# Reading a nanobody interface, mutation by mutation

The target is a nucleotidyltransferase domain-containing protein from the TACK group: MSLEKIKEPYRSLIEKLLDLLLSKLGDKLVSVIVYGSVARGSARKDSDIDLLIIAESLPKSRMMRQKLFLSIEGNLEPLMNDLWDKGFYLDFSPIMLSPEEASKIRPIYLDMVEDSIILYDKNGFFKSRLNGVT

The starting binder is a nanobody (VHH): QVQLQESGGGLVQPGGSLRLSCAASGSISNFYRMGWYRQDPGKGRELVALIRGTYTINYAGSVKGRFTISRDNAKNTVYLEMSSLKPEDTAVYYCNAKPGFHYEPPDNFWGQGTQVTVSS

Co-folded model of the target and the binder:
């Protein structure tokens, strides 16, 4: 896993999120990618953690995807509150896609070609799509 | 597609209160995150408060206990209730909405800002 490329306090927080995603989604989890300033190593104390999460059997409704992510993230609330108290105003900025939605070439993938960090990728699903962009 | 418009700013004495509103031109129920930022002249934009979903809320330490963010999806409006205002709260306040989940690119939507001035 490429977690070592990510600086603290983001690394420990993202590691715990990845563990929760694997625990909650199991075989439905397909890919987890960090991109943006955290992946580039240029994040500030108030930077978002930009995530792409690909999973099978996602609800079609955006509101239900929100509820799903919040239920997974909820175990991180004490850690998130502690970081905010220390002046790290961090938050996750998730995109959740089904494998079918993720199979289409998407503008956001251009932002990820050079600077993303793939944390989890079942059978190389996302890496294959990223190679198709290049 | 969503346009955000702040209102409710103004001049208030120290210790006073204001309520900021952020009206959206489209439905906000589908946005993962909404929030308030503020900016002093010549400084960067500073996070004040975030609300995710309906009730997952964080505040910057400098406003915790004095400010309250809330969200009314039926009115497509986000609020910031500000109390015990201090001169250092003087800033332009901006509403922000960040989609997520399956928007791309995950751009922020910003309002145009409303001035809050705390001065005797």
């Amino acid at each position: 896993m490429s977690l070592e490329k990510i600086k603290e306090p983001y690394r420990s927080l993202i590691e715990k999120l990845l563990d929760l995603l694997l625990s909650k989604l199991g075989d439905k989890l397909v890919s987890v990618i960090v991109y943006g300033s955290v992946a580039r190593g240029s994040a500030r104390k108030d930077s978002d953690i930009d995530l792409l999460i690909i999973a099978e059997s996602l609800p079609k409704s955006r509101m239900m995807r929100q509820k799903l992510f919040l239920s997974i993230e909820g175990n991180l609330e004490p850690l998130m509150n502690d970081l905010w108290d220390k002046g790290f105003y961090l938050d996750f900025s998730p995109i959740m896609l089904s494998p079918e939605e993720a199979s289409k070439i998407r503008p956001i993938y251009l932002d990820m070609v050079e600077d993303s960090i793939i944390l989890y990728d079942k059978n190389g699903f996302f890496k294959s799509r990223l190679n198709g962009v290049t | 597609q969503v346009q955000l418009q702040e209102s409710g700013g103004g001049l208030v004495q120290p210790g006073g209160s204001l309520r900021l509103s952020c009206a959206a031109s489209g439905s906000i129920s589908n946005f993962y995150r909404m929030g308030w930022y503020r900016q002093d002249p010549g400084k960067g934009r500073e996070l004040v408060a975030l609300i995710r979903g309906t009730y997952t809320i964080n505040y910057a330490g400098s406003v915790k206990g004095r400010f309250t963010i809330s969200r009314d999806n039926a009115k497509n409006t986000v609020y910031l209730e500000m109390s015990s205002l201090k001169p250092e709260d003087t800033a332009v306040y901006y509403c922000n909405a960040k989609p997520g989940f399956h928007y791309e690119p995950p751009d922020n939507f910003w309002g145009q800002g409303t001035q809050v001035t705390v001065s005797s």

The site spans the target's helical stretch from Arg62 to Asp85, a strand around Pro94, and loops carrying Asp48, Tyr89 and Asp91. The nanobody meets it with all three CDRs and some framework. Numbering is sequential along each chain rather than by an antibody scheme. Every structure and effect here is a prediction, with no binding measurements behind it.

## 1. T54N

Predicted binding is greatly improved over the starting design. In CDR2, Thr54 has no stable target contact, whereas Asn54 rests against target Leu70 and hydrogen-bonds to its backbone. The amide probably reaches a partner that the shorter threonine cannot. This mutant becomes the current lead.

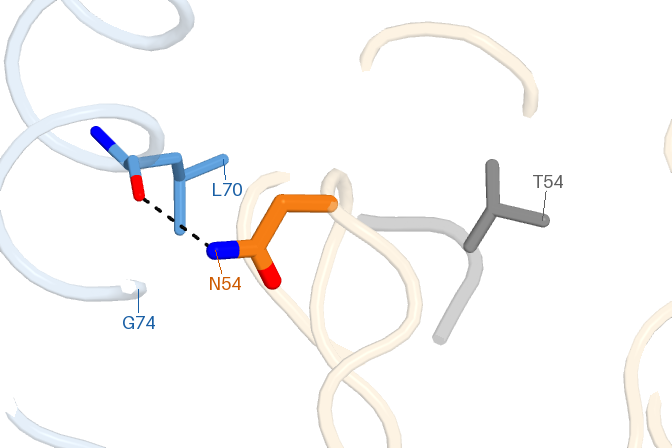
T54N near target Leu70 and Gly74, with the old binder overlaid on the new pose (old side chain gray, new orange, target blue). Here and below, any dashes link polar atoms that lie close in one sampled model; the text follows the consensus of the predictions, so the two can differ.

## 2. T56N/F101N

This pair sharply reduces predicted binding. CDR2 position 56 leaves target Glu77 and hydrogen-bonds to Glu73 and the Leu70 backbone. In CDR3, Asn101 bonds to the backbone of target Pro94 but loses phenylalanine's contacts with Gln66. Binder Tyr32 also loses its bond to Glu73. Neither mutation can be blamed separately.

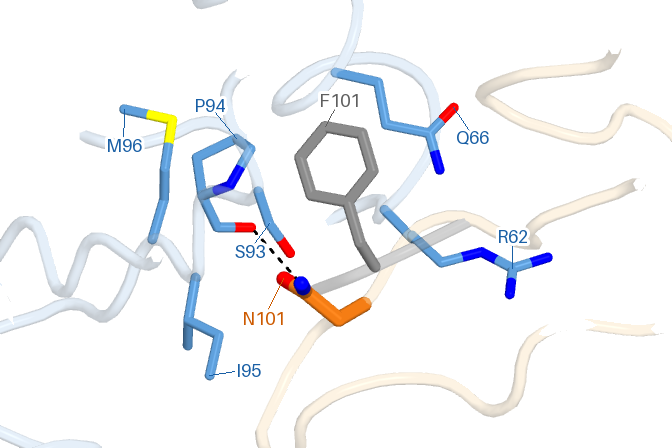
F101N with target Gln66, Pro94 and Ile95.

## 3. N58R

Predicted binding is reduced. Asn58 in CDR2 hydrogen-bonds to target Asn81 and lies against Trp84. Arginine keeps the Trp84 contact and forms salt bridges with Glu73, Glu77 and Asp91, but the Asn81 bond disappears, as does binder Asn54's bond to Leu70. The long side chain may unsettle CDR2 in reaching those acids.

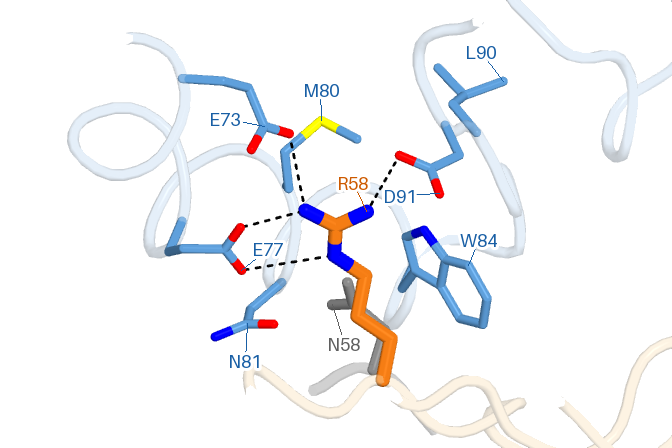
N58R with target Glu73, Glu77, Asn81, Trp84 and Asp91.

## 4. P99F

Predicted binding is essentially unchanged, so the current lead stays. CDR3 position 99 trades a backbone hydrogen bond to target Gln66 for packing against Arg62 and Met63. Gain and loss plausibly cancel.

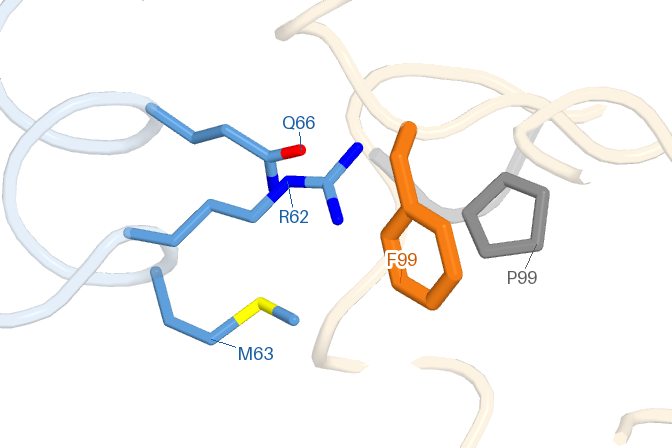
P99F with target Arg62, Met63 and Gln66.

## 5. Y32I/H102E

The result is a large reduction in predicted binding. Tyr32 in CDR1 packs against target Phe69 and Leu70 and hydrogen-bonds to Glu73 and the Phe92 backbone. Isoleucine retains only Leu70. In CDR3, Glu102 replaces histidine's packing on target Arg62 with a salt bridge, yet the pair still loses ground.

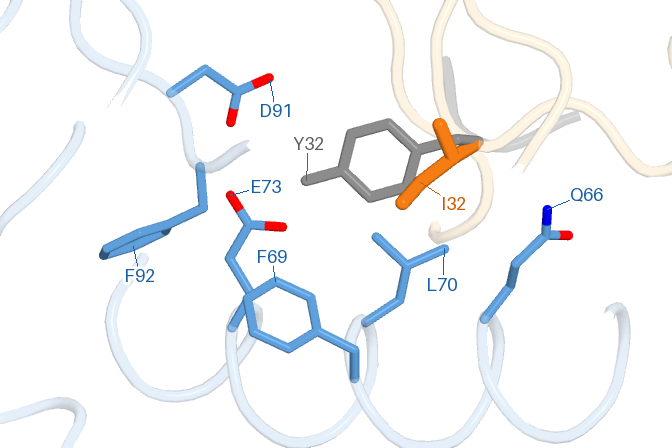
Y32I with target Phe69, Leu70, Glu73 and Phe92.

## 6. G53F/H102V

Predicted binding is strongly reduced. CDR2's Gly53 only grazes target Leu70, while Phe53 covers Met63, Lys67 and Leu70. Binder Val102 keeps target Arg62 and adds Arg65. However, binder Tyr32 and Arg52 both lose their polar links to Glu73. The ring may displace its neighbours, though its effect is not isolated.

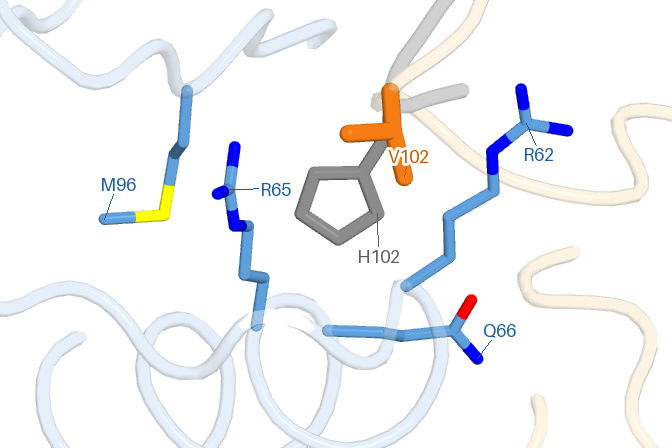
H102V with target Arg62 and Arg65.

## 7. Y32H

Here predicted binding is much reduced. Binder His32 loses tyrosine's packing and hydrogen bonds, merely brushing target Gln66, Leu70, Asp91 and Phe92. The smaller, more polar ring seems a poor match for the hydrophobic surface around Leu70.

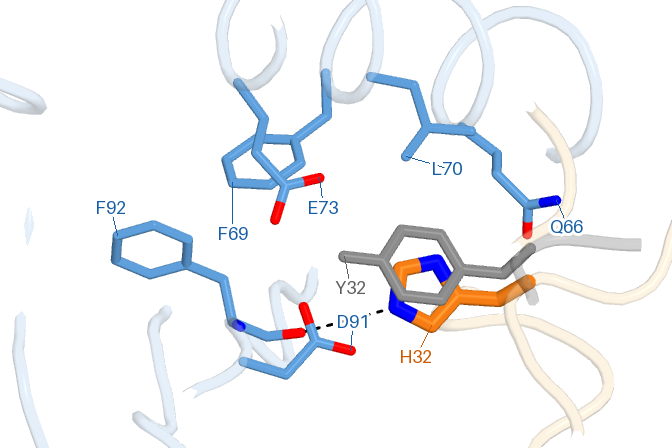
Y32H with target Gln66, Phe69, Leu70 and Glu73.

## 8. F31Q

This mutation greatly reduces predicted binding. Phe31 in CDR1 hardly meets the target, and Gln31 even gains a backbone hydrogen bond to target Gln66. But binder Asn30 leaves Met63, and binder Tyr32 lets go of Leu70 and Glu73. Phenylalanine may therefore support the loop's shape.

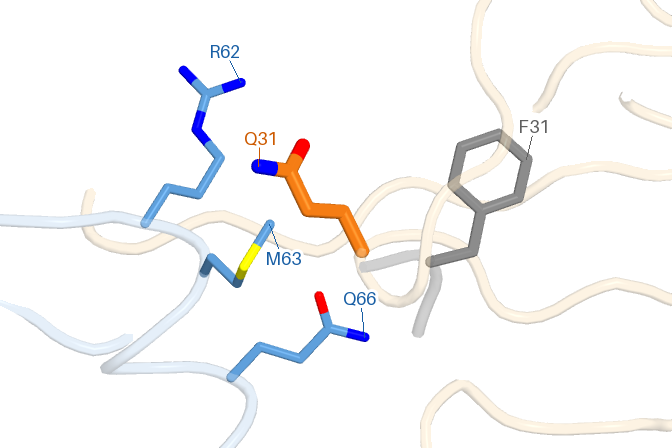
F31Q with target Arg62, Met63 and Gln66.

## 9. H102Q

There is no appreciable change in predicted binding, and the mutation is not kept. Binder Gln102 packs against target Arg62 as histidine does, and adds Arg65. A neutral polar side chain of similar reach apparently serves about as well.

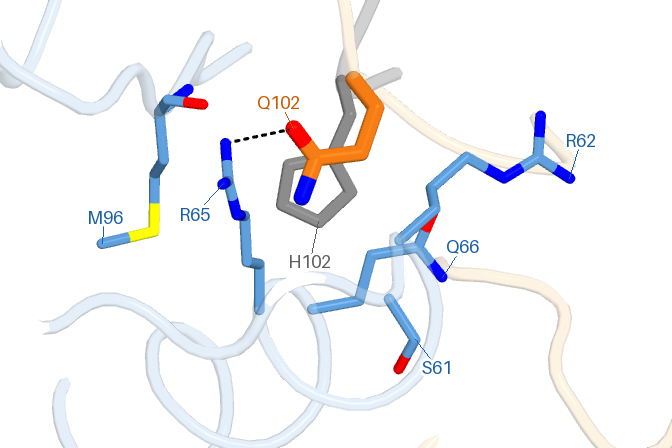
H102Q with target Arg62 and Arg65.

## 10. R52K/K98I

Together these mutations reduce predicted binding. Lys52 in CDR2 preserves arginine's salt bridges to target Glu73 and Asp91. In CDR3, Ile98 gives up lysine's bridge to target Asp48 and finds no lasting replacement. That lost charge pair is a plausible cause, but either mutation could contribute.

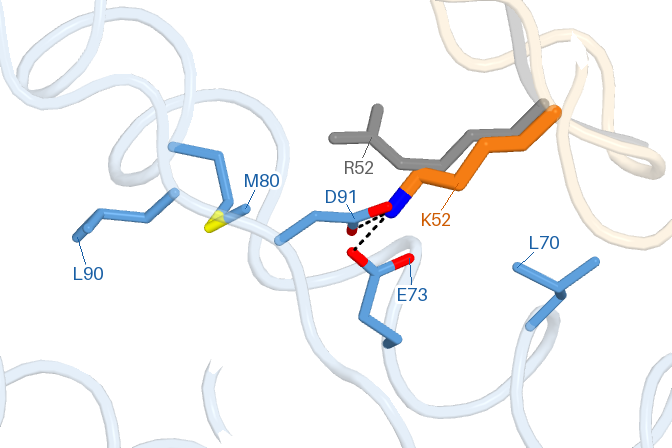
R52K with target Leu70, Glu73 and Asp91.

## 11. T56P

Predicted binding is severely reduced. Binder Thr56 rests on target Glu77, but the proline mutant cannot be placed reliably, so its contacts are unknown. Proline restricts the backbone and lacks an amide hydrogen, which could distort CDR2.

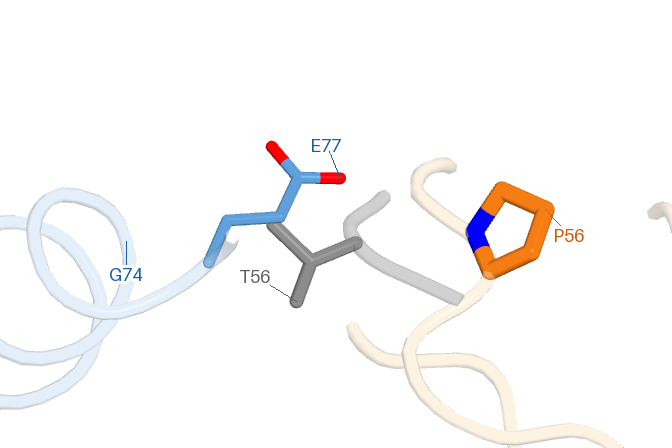
T56P overlaid on the earlier design's pose, near target Gly74 and Glu77.

## 12. I57N

A large reduction in predicted binding follows. Ile57 in CDR2 only skims target Asn81, and asparagine makes no persistent contact. The contacts do little to explain so large an effect; isoleucine may help support the nanobody's own fold.

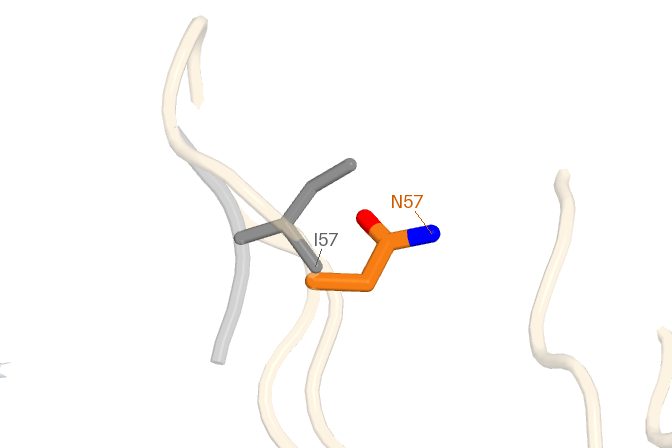
I57N, with no target residue near enough to draw.

## 13. Y32L/F101G

Predicted binding is improved. Binder Leu32 gives up tyrosine's hydrogen bonds and Phe69 contact but packs against target Gln66 and Leu70. Binder Gly101 sheds phenylalanine's hold on Gln66 and Pro94, leaving only glancing contacts. Meanwhile, binder Arg33 gains a hydrogen bond to the target's Phe92 backbone, and binder Arg52 packs against Asp91.

Removing the rings may let the loops settle better, though the credit belongs to the pair. Both mutations join T54N in the current lead.

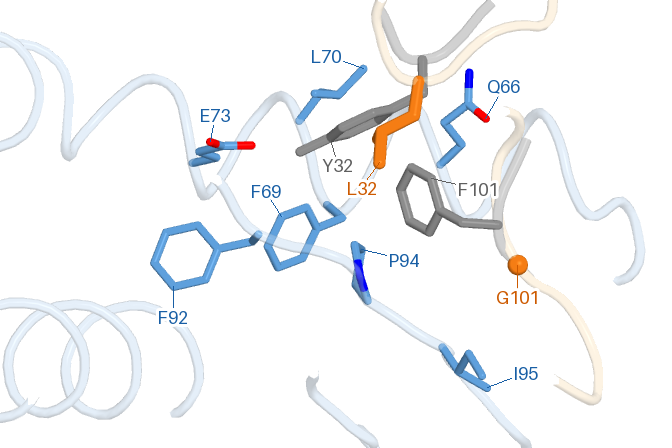
Y32L/F101G with target Gln66, Leu70, Phe92 and Pro94.

## 14. R52K/G100A

Against the updated lead, predicted binding is greatly reduced. Binder Lys52 again keeps the bridges to target Glu73 and Asp91. In CDR3, Gly100 makes backbone hydrogen bonds to target Arg62 and Gln66, whereas alanine only packs against Gln66. Binder Arg33 also loses its Phe92 bond. The loop may need glycine's flexibility, but R52K remains a possible contributor.

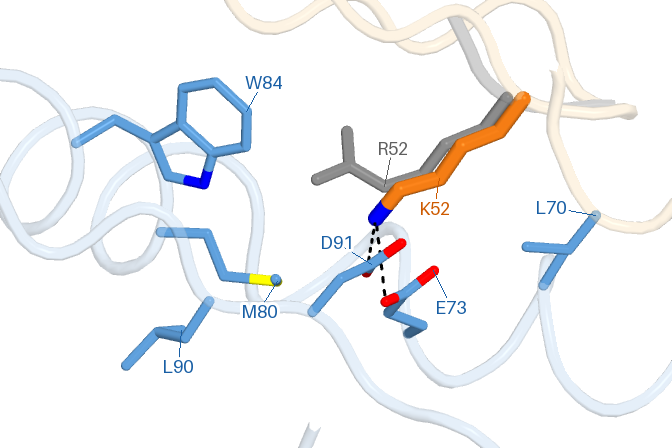
R52K with target Leu70, Glu73 and Asp91.

## 15. I57T/N58R

This combination reduces predicted binding. Binder Thr57 loses isoleucine's faint touch on target Asn81. Binder Arg58 bridges to target Glu77 and packs against Met80 and Trp84, but forfeits the Asn81 hydrogen bond. Binder Arg33 and Asn54 also lose their bonds to the target backbone.

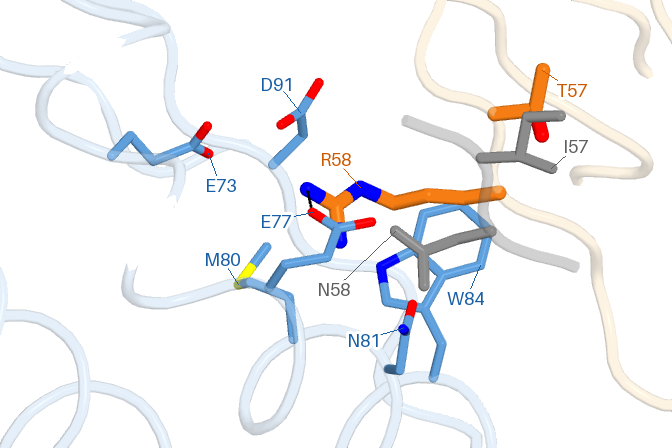
I57T/N58R with target Glu77, Met80, Asn81 and Trp84.

## 16. N58R

Alone on the current lead, this mutation sharply reduces predicted binding. Binder Arg58 bridges to target Glu77 and Asp91, again at the expense of the Asn81 bond. Binder Arg33 loses its Phe92 bond, and binder Arg52 its packing on Asp91. As in the other Arg58 mutants, the added charge pairs appear not to repay the disturbance.

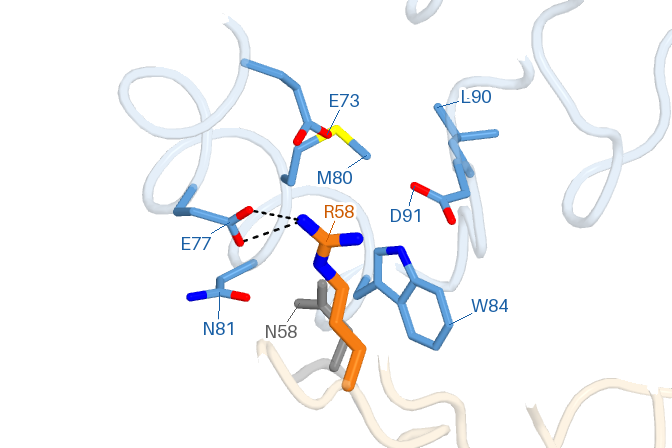
N58R with target Glu77, Asn81, Trp84 and Asp91.

## What this target wants

The best design is Y32L/T54N/F101G, with a confidently modelled interface and predicted binding greatly improved over the start: QVQLQESGGGLVQPGGSLRLSCAASGSISNFLRMGWYRQDPGKGRELVALIRGNYTINYAGSVKGRFTISRDNAKNTVYLEMSSLKPEDTAVYYCNAKPGGHYEPPDNFWGQGTQVTVSS

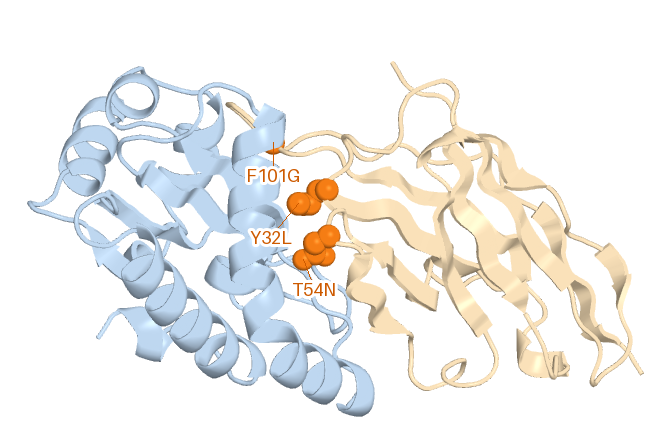
The final complex, with the target pale blue, the binder pale orange and side chains that differ from the start as orange spheres.

The predictions favor positive side chains at binder positions 33, 52 and 98, facing the target's Asp48, Glu73 and Asp91. They favor asparagine at binder 54, bonding to the target's Leu70 backbone, and at 58, bonding to target Asn81. Of the changes kept, only Asn54 shows its benefit in isolation.

Hydrophobic packing completes the modelled interface: binder Leu32 meets target Leu70, binder Leu47 and Leu50 meet Trp84, and binder Pro105 meets Ile95 and Ile108. Leu32 is favored together with Gly101, while neighbouring Gly100 holds target Arg62 and Gln66 through its backbone. Binder positions 99 and 102 tolerate phenylalanine and glutamine, respectively.

The predictions argue against histidine at binder 32, proline at 56 and arginine at 58. They also favor keeping binder Phe31 and Ile57 despite their slight contact with the target in the mutants' parent, and avoiding new contacts that come at the cost of the surrounding network.